The binder covers a mostly helical surface on the terminase small subunit, a protein that helps viruses package their DNA. This surface combines a nonpolar stretch near the N terminus with a pair of tyrosines farther along the chain, bordered by charged side chains. The binder is a nanobody, numbered sequentially rather than by an antibody scheme.

Target: MASKQTKAIILMVTTEKSQKEIAKEIGIDETTISRWKKQEDFNKAKKDYEREYLSSLSAKALRTLAELLDSNTDYVRLAAAKDILDRTGYKPTESIEMIRPVEETAESLAQLIEKQKAVQYAGQDG

Starting binder: QVQLQESGGGLVQPGGSLRLSCAASGRTSSFYEEGWFRQAPGKGREFVASIDLLGFAEDYTDSVKGRFTISRDNAKNTMYLQMNNLKPEDTATYYCARKSEVNFNYDPRNFDHWGQGTQVTVSS

Here is the predicted structure of the unmutated complex.
Amino acid sequence: MASKQTKAIILMVTTEKSQKEIAKEIGIDETTISRWKKQEDFNKAKKDYEREYLSSLSAKALRTLAELLDSNTDYVRLAAAKDILDRTGYKPTESIEMIRPVEETAESLAQLIEKQKAVQYAGQDG
Amino acid sequence: QVQLQESGGGLVQPGGSLRLSCAASGRTSSFYEEGWFRQAPGKGREFVASIDLLGFAEDYTDSVKGRFTISRDNAKNTMYLQMNNLKPEDTATYYCARKSEVNFNYDPRNFDHWGQGTQVTVSS
């Protein structure tokens, strides 16, 4: 038997319903939901459900993207094709024709990476 | 449109068991409630059991609690109803159904997609 906590979590994660609407639908006082939101086990259960729900949406998103490749609308087809190519790492590289010499490019990239790390940690130290 | 197909019904003696399957095919929404209903001759459709998309929330009507178990295999896009300790009162046509709003309200009038039904007969 599904608990009212589990039902509240499902409604919070999968719908746009307000806390008041959720309380009404599962038959509890709104303050009960407020109390649950302060409990560690409730928040862990909600986070676990969010992770599983997000994972399930990834499969649907991929199917939707594949369907859009057959769209009657040119810009939709192009956007879907670009998104798929970007995710597979298959995209045109303009840098191939400009790269001379490789050692200079590699050295500059290493310096950029070190600069980005310094920026990340400066915010925490400051 | 989603299409729902039930299977697994049949004739069984009191105390027996059956397992119903509901295979879903075609286009599905991201948000739906899914469940089992049954209809005895001369009666309306009544709620039997429901399971949410991820299998975290199971609900049962009181008369089947402890005897029926709902489950779901998302890889096969199939929902199951394991029915144990069957009684003559369980005799009905069993339907699987979906609706797009998740609200844990199992009024059959709000369900948009139905299977064709499978007959379960429990007789001594």
């Amino acid at each position: 038997m599904a608990s009212k906590q589990t039902k509240a979590i499902i409604l919070m994660v999968t719908t746009e319903k307000s806390q008041k609407e959720i309380a009404k639908e599962i038959g509890i006082d709104e303050t009960t939901i407020s109390r649950w939101k302060k409990q560690e086990d409730f928040n862990k259960a909600k986070k676990d459900y969010e992770r599983e729900y997000l994972s399930s949406l990834s499969a649907k998103a991929l199917r939707t993207l594949a369907e859009l490749l057959d769209s009657n609308t040119d810009y939709v087809r192009l956007a879907a094709a670009k998104d798929i190519l970007d995710r597979t790492g298959y995209k045109p590289t303009e840098s191939i024709e400009m790269i001379r010499p490789v050692e200079e490019t590699a050295e500059s990239l290493a310096q950029l990476i070190e600069k980005q790390k310094a920026v990340q940690y400066a915010g925490q130290d400051g | 449109q989603v299409q729902l197909q039930e299977s697994g019904g049949g004739l069984v003696q009191p105390g027996g068991s059956l397992r119903l399957s509901c295979a879903a095919s075609g286009r599905t929404s991201s948000f739906y409630e899914e469940g089992w209903f049954r209809q005895a001759p001369g009666k309306g459709r009544e709620f039997v059991a429901s399971i949410d998309l991820l299998g975290f929330a199971e609900d049962y009507t009181d008369s089947v609690k402890g005897r029926f178990t709902i489950s779901r295999d998302n890889a096969k896009n199939t929902m199951y109803l394991q029915m144990n300790n069957l009684k003559p009162e369980d005799t009905a046509t069993y339907y699987c159904a979906r609706k797009s709003e998740v609200n844990f309200n199992y009024d059959p009038r709000n369900f948009d997609h139905w299977g064709q039904g499978t007959q379960v007969t429990v007789s001594s």

At the outset, the binder's CDR1 loop meets target Thr14, Tyr53 and Lys60. CDR2 lies against target Tyr49 and Glu52 and reaches Ala2, Lys7 and Ile10, while CDR3 covers Lys7, Ile10, Leu11 and Lys17.

All structures and outcomes here are computer predictions, not laboratory measurements. Each variant is built from and compared with the reference, the best design so far.

## Variant 1

The edits are serine 29 to proline and glutamate 33 to isoleucine in CDR1, with leucine 53 to phenylalanine in CDR2. Predicted binding is stronger. Binder Leu53 has no steady contact, whereas Phe53 packs against target Tyr53 and Ser56, plausibly because its broad ring reaches farther. Position 29 still only grazes target Lys60, and 33 stays clear. Binder Ser30 replaces Thr28 in hydrogen bonding to that lysine, and Val102 gains a backbone bond to target Lys17. No single edit can take the credit, and all three enter the reference.

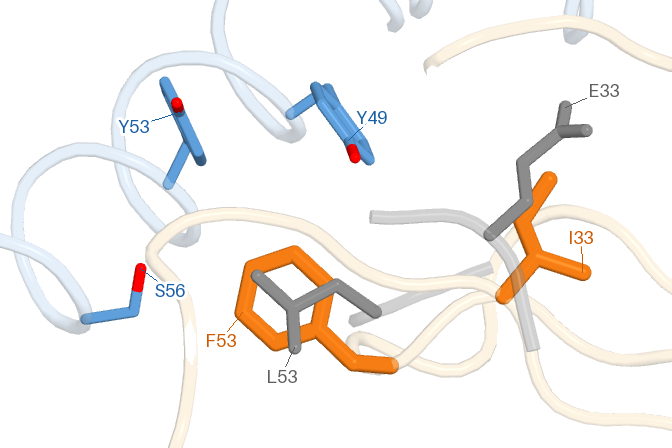
Leucine 53 to phenylalanine and glutamate 33 to isoleucine, with old side chains gray, new ones orange, and target Tyr49, Tyr53 and Ser56 blue. Each close-up shows one of several predicted models, with close polar atoms joined by dashes; the text goes by what most predictions agree on, which may be fewer bonds.

## Variant 2

Changing aspartate 52 to leucine and alanine 57 to phenylalanine, both in CDR2, gives a large predicted loss. No reliable pose emerges. Leucine cannot keep the aspartate's hydrogen bond to target Tyr49, and phenylalanine may crowd the spot where alanine brushes target Ala2, Thr6 and Ile10.

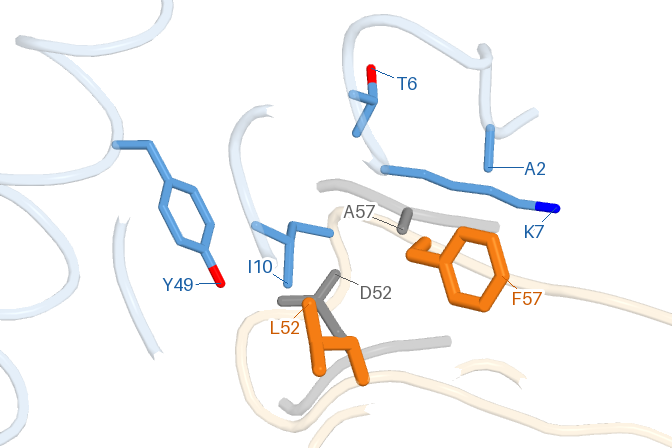
Alanine 57 to phenylalanine and aspartate 52 to leucine, with target Thr6, Ile10 and Tyr49.

## Variant 3

With serine 30 to isoleucine and leucine 54 to valine, the design ranks worse. Binder Ile30 trades the hydrogen bond to target Lys60 for packing on target Tyr53 and Leu57. Val54 keeps leucine's partners, target Tyr49, Glu52 and Tyr53, though its shorter side chain may fit them less snugly.

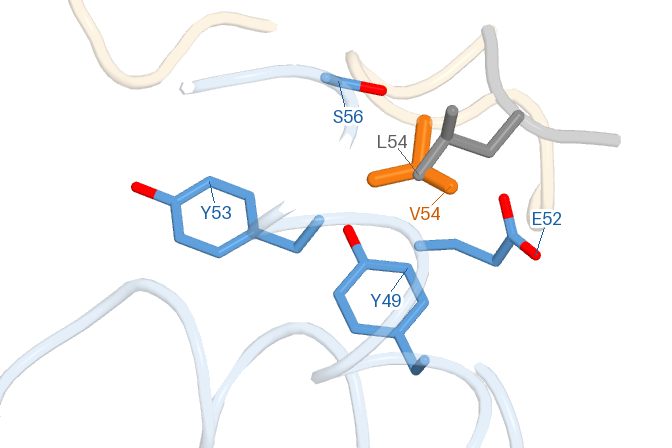
Leucine 54 to valine, beside target Tyr49, Glu52 and Tyr53.

## Variant 4

Alanine 57 to tyrosine, paired with asparagine 103 to arginine in CDR3, is predicted to diminish binding sharply. The new tyrosine packs on target Ser3, Thr6 and Lys7 and hydrogen bonds to that lysine, but binder Asp59 loses its salt bridge to it. The new contacts may thus displace a more valuable one. Arg103, like the asparagine, hardly reaches target Glu25.

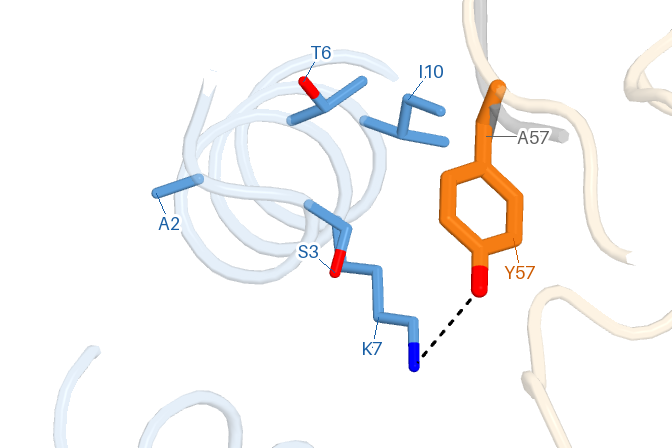
Alanine 57 to tyrosine, near target Ser3, Thr6 and Lys7.

## Variant 5

Here phenylalanine 56 to glutamine accompanies phenylalanine 104 to leucine. The modelled interaction gets much weaker, leaving no dependable pose. In the reference, binder Phe56 rests on target Tyr49 and Glu52, and Phe104 on target Lys7, Ile10 and Leu11. Removing both rings probably costs packing on two sides of the site.

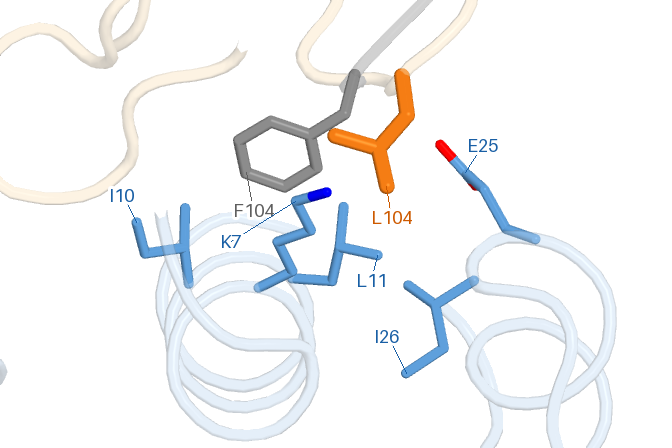
Phenylalanine 104 to leucine, with target Lys7, Ile10 and Leu11.

## Variant 6

Phenylalanine 31 to leucine, glutamate 58 to isoleucine and aspartate 59 to glutamine together rank far worse. Binder position 31 keeps target Thr14 but exchanges Ile10 for Tyr53. Neutral Gln59 offers target Lys7 a hydrogen bond in place of a salt bridge, presumably a poorer match for its charge. Ile58 preserves the backbone bond to target Ala2.

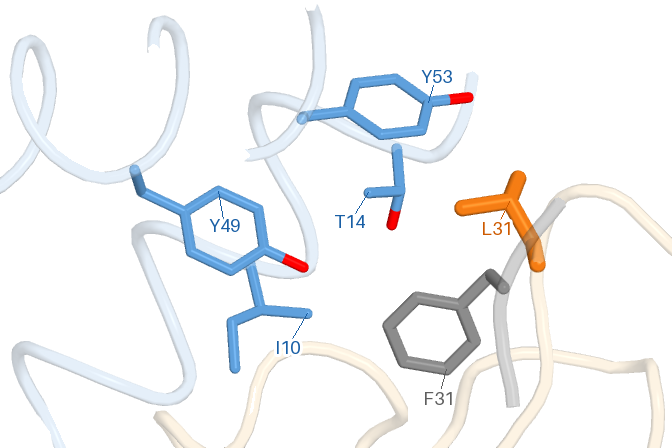
Phenylalanine 31 to leucine, among target Ile10, Thr14 and Tyr53.

## Variant 7

After threonine 28 to serine and aspartate 52 to phenylalanine, predicted binding is much weaker. Either residue at 28 just skims target Lys60. Binder Phe52 packs on target Ile10 and Thr14 but gives up the hydrogen bond to Tyr49. The ring may disturb its neighbors, since binder Phe31 loses target Ile10 and Leu54 loses target Tyr49.

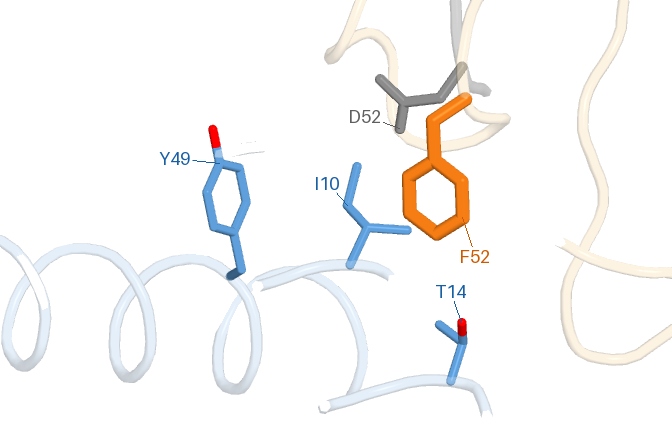
Aspartate 52 to phenylalanine, with target Ile10, Thr14 and Tyr49.

## Variant 8

The CDR2 edits phenylalanine 53 to methionine, leucine 54 to isoleucine and aspartate 59 to glycine bring a predicted loss. Methionine only grazes target Tyr53 and Ser56, where the ring packs in the reference. Glycine gives up target Met1 and the salt bridge to Lys7. Either change could explain the result, while binder Ile54 retains leucine's partners.

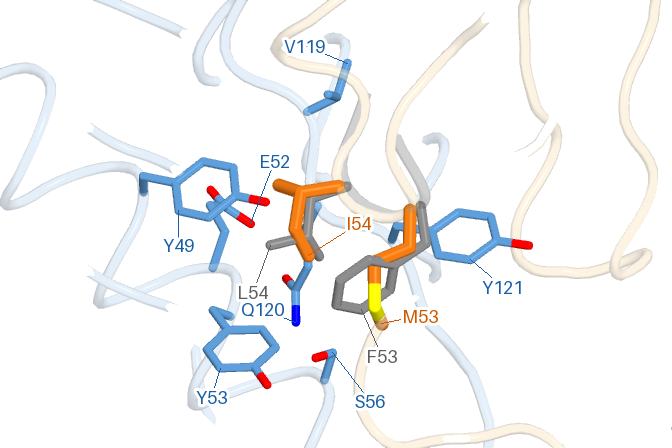
Leucine 54 to isoleucine and phenylalanine 53 to methionine, with the old binder laid onto the new pose near target Tyr49, Glu52, Tyr53 and Ser56.

## Variant 9

Combining aspartate 52 to arginine with phenylalanine 104 to tyrosine, the design ranks far worse. Without a trustworthy pose, the reasons are conjecture. Arginine puts a long, positive side chain where an acid bonds to target Tyr49, and tyrosine adds a hydroxyl to the ring facing nonpolar target Ile10 and Leu11.

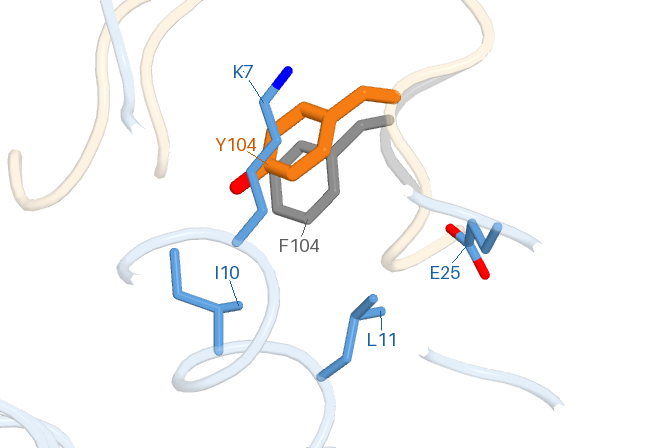
Phenylalanine 104 to tyrosine, laid onto the earlier design's pose beside target Lys7, Ile10 and Leu11.

## Variant 10

Aspartate 52 to glutamate and glutamate 58 to threonine give a predicted gain. Binder Glu52 keeps the hydrogen bond to target Tyr49 and now also packs on Ile10 and Tyr49. Its extra methylene plausibly adds contact while preserving the carboxylate, although the two edits are not tested separately. Thr58 retains the backbone bond to target Ala2, and Thr28 regains its own to target Lys60. This becomes the reference.

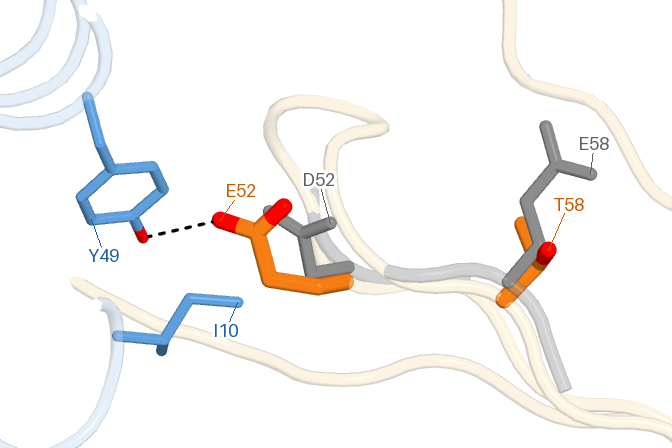
Aspartate 52 to glutamate and glutamate 58 to threonine, with target Ile10 and Tyr49.

## Variant 11

With threonine 58 to valine and valine 102 to leucine, the modelled interaction gets weaker. Binder position 58 still bonds to target Ala2, and 102 still packs on target Thr14 and Thr15 and bonds through its backbone to Lys17. These unchanged contacts leave the result unexplained.

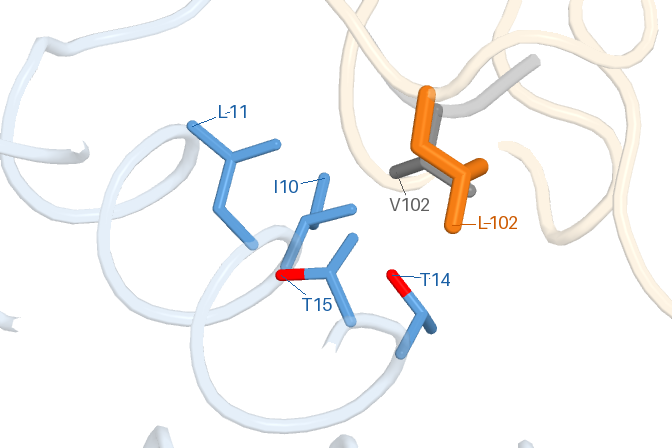
Valine 102 to leucine, next to target Thr14 and Thr15.

## Variant 12

Serine 30 to arginine, phenylalanine 31 to tyrosine and phenylalanine 104 to leucine produce a large predicted loss. Binder Arg30 picks up target Leu57, and Tyr31 keeps target Ile10 and Thr14. Leu104 still packs on target Lys7 but loses Ile10 and Leu11, suggesting that it is too small to span this patch. Binder Glu52 also stops packing on target Tyr49.

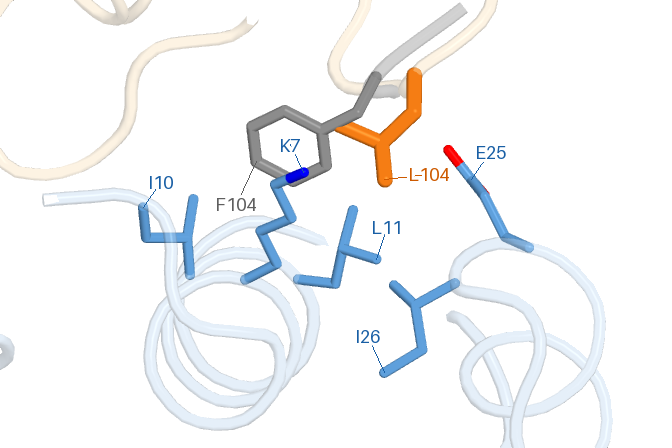
Phenylalanine 104 to leucine, shown with target Lys7, Ile10, Leu11 and Glu25.

## Variant 13

Three CDR1 edits, proline 29 to leucine, serine 30 to leucine and phenylalanine 31 to tyrosine, are predicted to diminish binding. Binder Leu30 packs on target Leu57 and Lys60, which serine only brushes. However, Leu29 makes no lasting contact, Tyr31 shifts from target Ile10 to Tyr53, and Thr28 loses its bond to target Lys60. The added packing apparently fails to compensate.

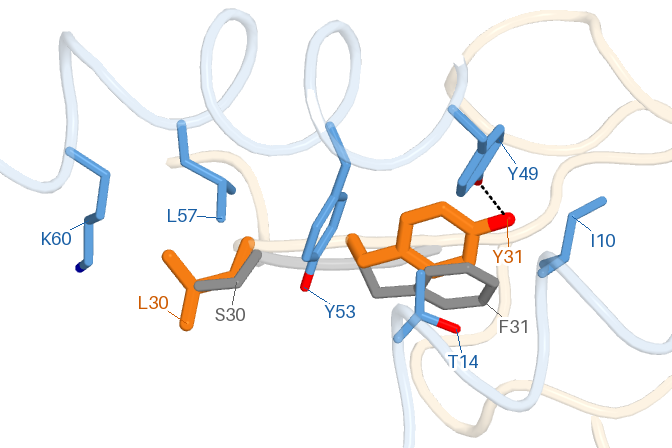
Phenylalanine 31 to tyrosine and serine 30 to leucine, with target Ile10, Tyr53, Leu57 and Lys60.

## Variant 14

Phenylalanine 31 to tyrosine plus phenylalanine 53 to tryptophan ranks far worse. Binder Tyr31 leaves target Ile10 and Thr14 for Tyr53 and Ser56, hydrogen bonding to the serine. Trp53 loses target Tyr53 and scarcely meets Ser56, so the two enlarged rings may compete for space. Binder Thr28 again loses its bond to target Lys60.

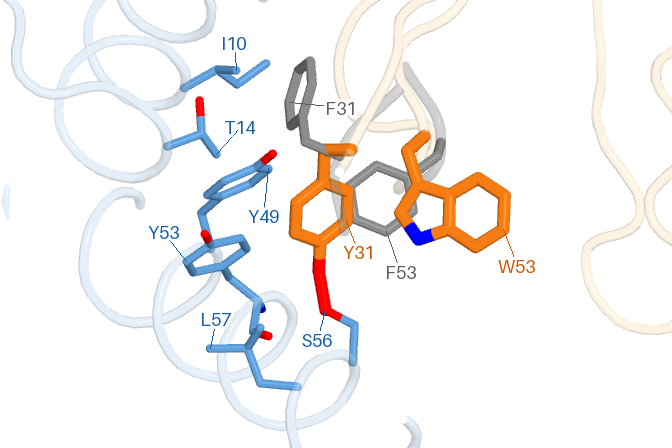
Phenylalanine 31 to tyrosine and phenylalanine 53 to tryptophan, near target Ile10, Thr14, Tyr53 and Ser56.

## Variant 15

With phenylalanine 31 to leucine, aspartate 59 to glutamine and phenylalanine 104 to tryptophan, predicted binding is weaker. Binder Trp104 keeps the old ring's contacts, adding packing on target Glu25 and a hydrogen bond to the Lys7 backbone. Yet Leu31 again loses target Ile10, and Gln59 gives up the salt bridge. These changes may mask any benefit of tryptophan.

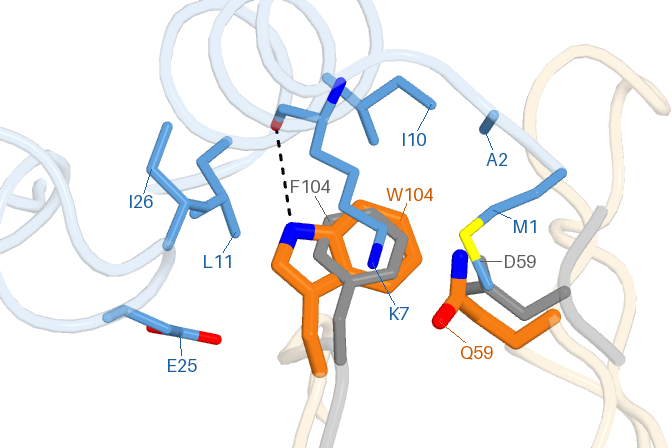
Phenylalanine 104 to tryptophan and aspartate 59 to glutamine, with target Met1, Lys7, Ile10, Leu11 and Glu25.

## What the predictions favor

The best design overall is variant 10, carrying Pro29, Ile33, Glu52, Phe53 and Thr58. It ranks far better than the start, with moderate confidence in its predicted interface.

Final binder: QVQLQESGGGLVQPGGSLRLSCAASGRTPSFYIEGWFRQAPGKGREFVASIEFLGFATDYTDSVKGRFTISRDNAKNTMYLQMNNLKPEDTATYYCARKSEVNFNYDPRNFDHWGQGTQVTVSS

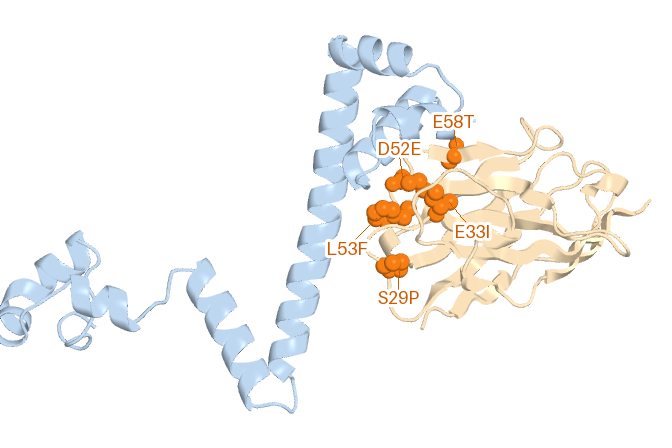
The whole final complex, with the target pale blue, the binder pale orange and side chains that differ from the start as orange spheres.

Since every variant combines edits, preferences at single positions remain inferences. The predictions favor phenylalanines at binder position 31, on target Ile10 and Thr14; at 104, on target Lys7, Ile10 and Leu11; and at 53 and 56, which join Leu54 along the target helix from Tyr49 to Ser56.

They also favor two acids in the binder: glutamate at 52, packing on and hydrogen bonding to target Tyr49, and aspartate at 59, pairing with target Lys7. Backbone bonds from binder Thr28, Thr58, Val102 and Phe104 to target Lys60, Ala2, Lys17 and Glu25, respectively, complete the interface.

The changes to avoid in the binder appear to be large rings at 57, nonpolar or positive side chains at 52, loss of the charge at 59, bulk at 30, and replacement of the interface phenylalanines, though tryptophan at 104 remains an open question.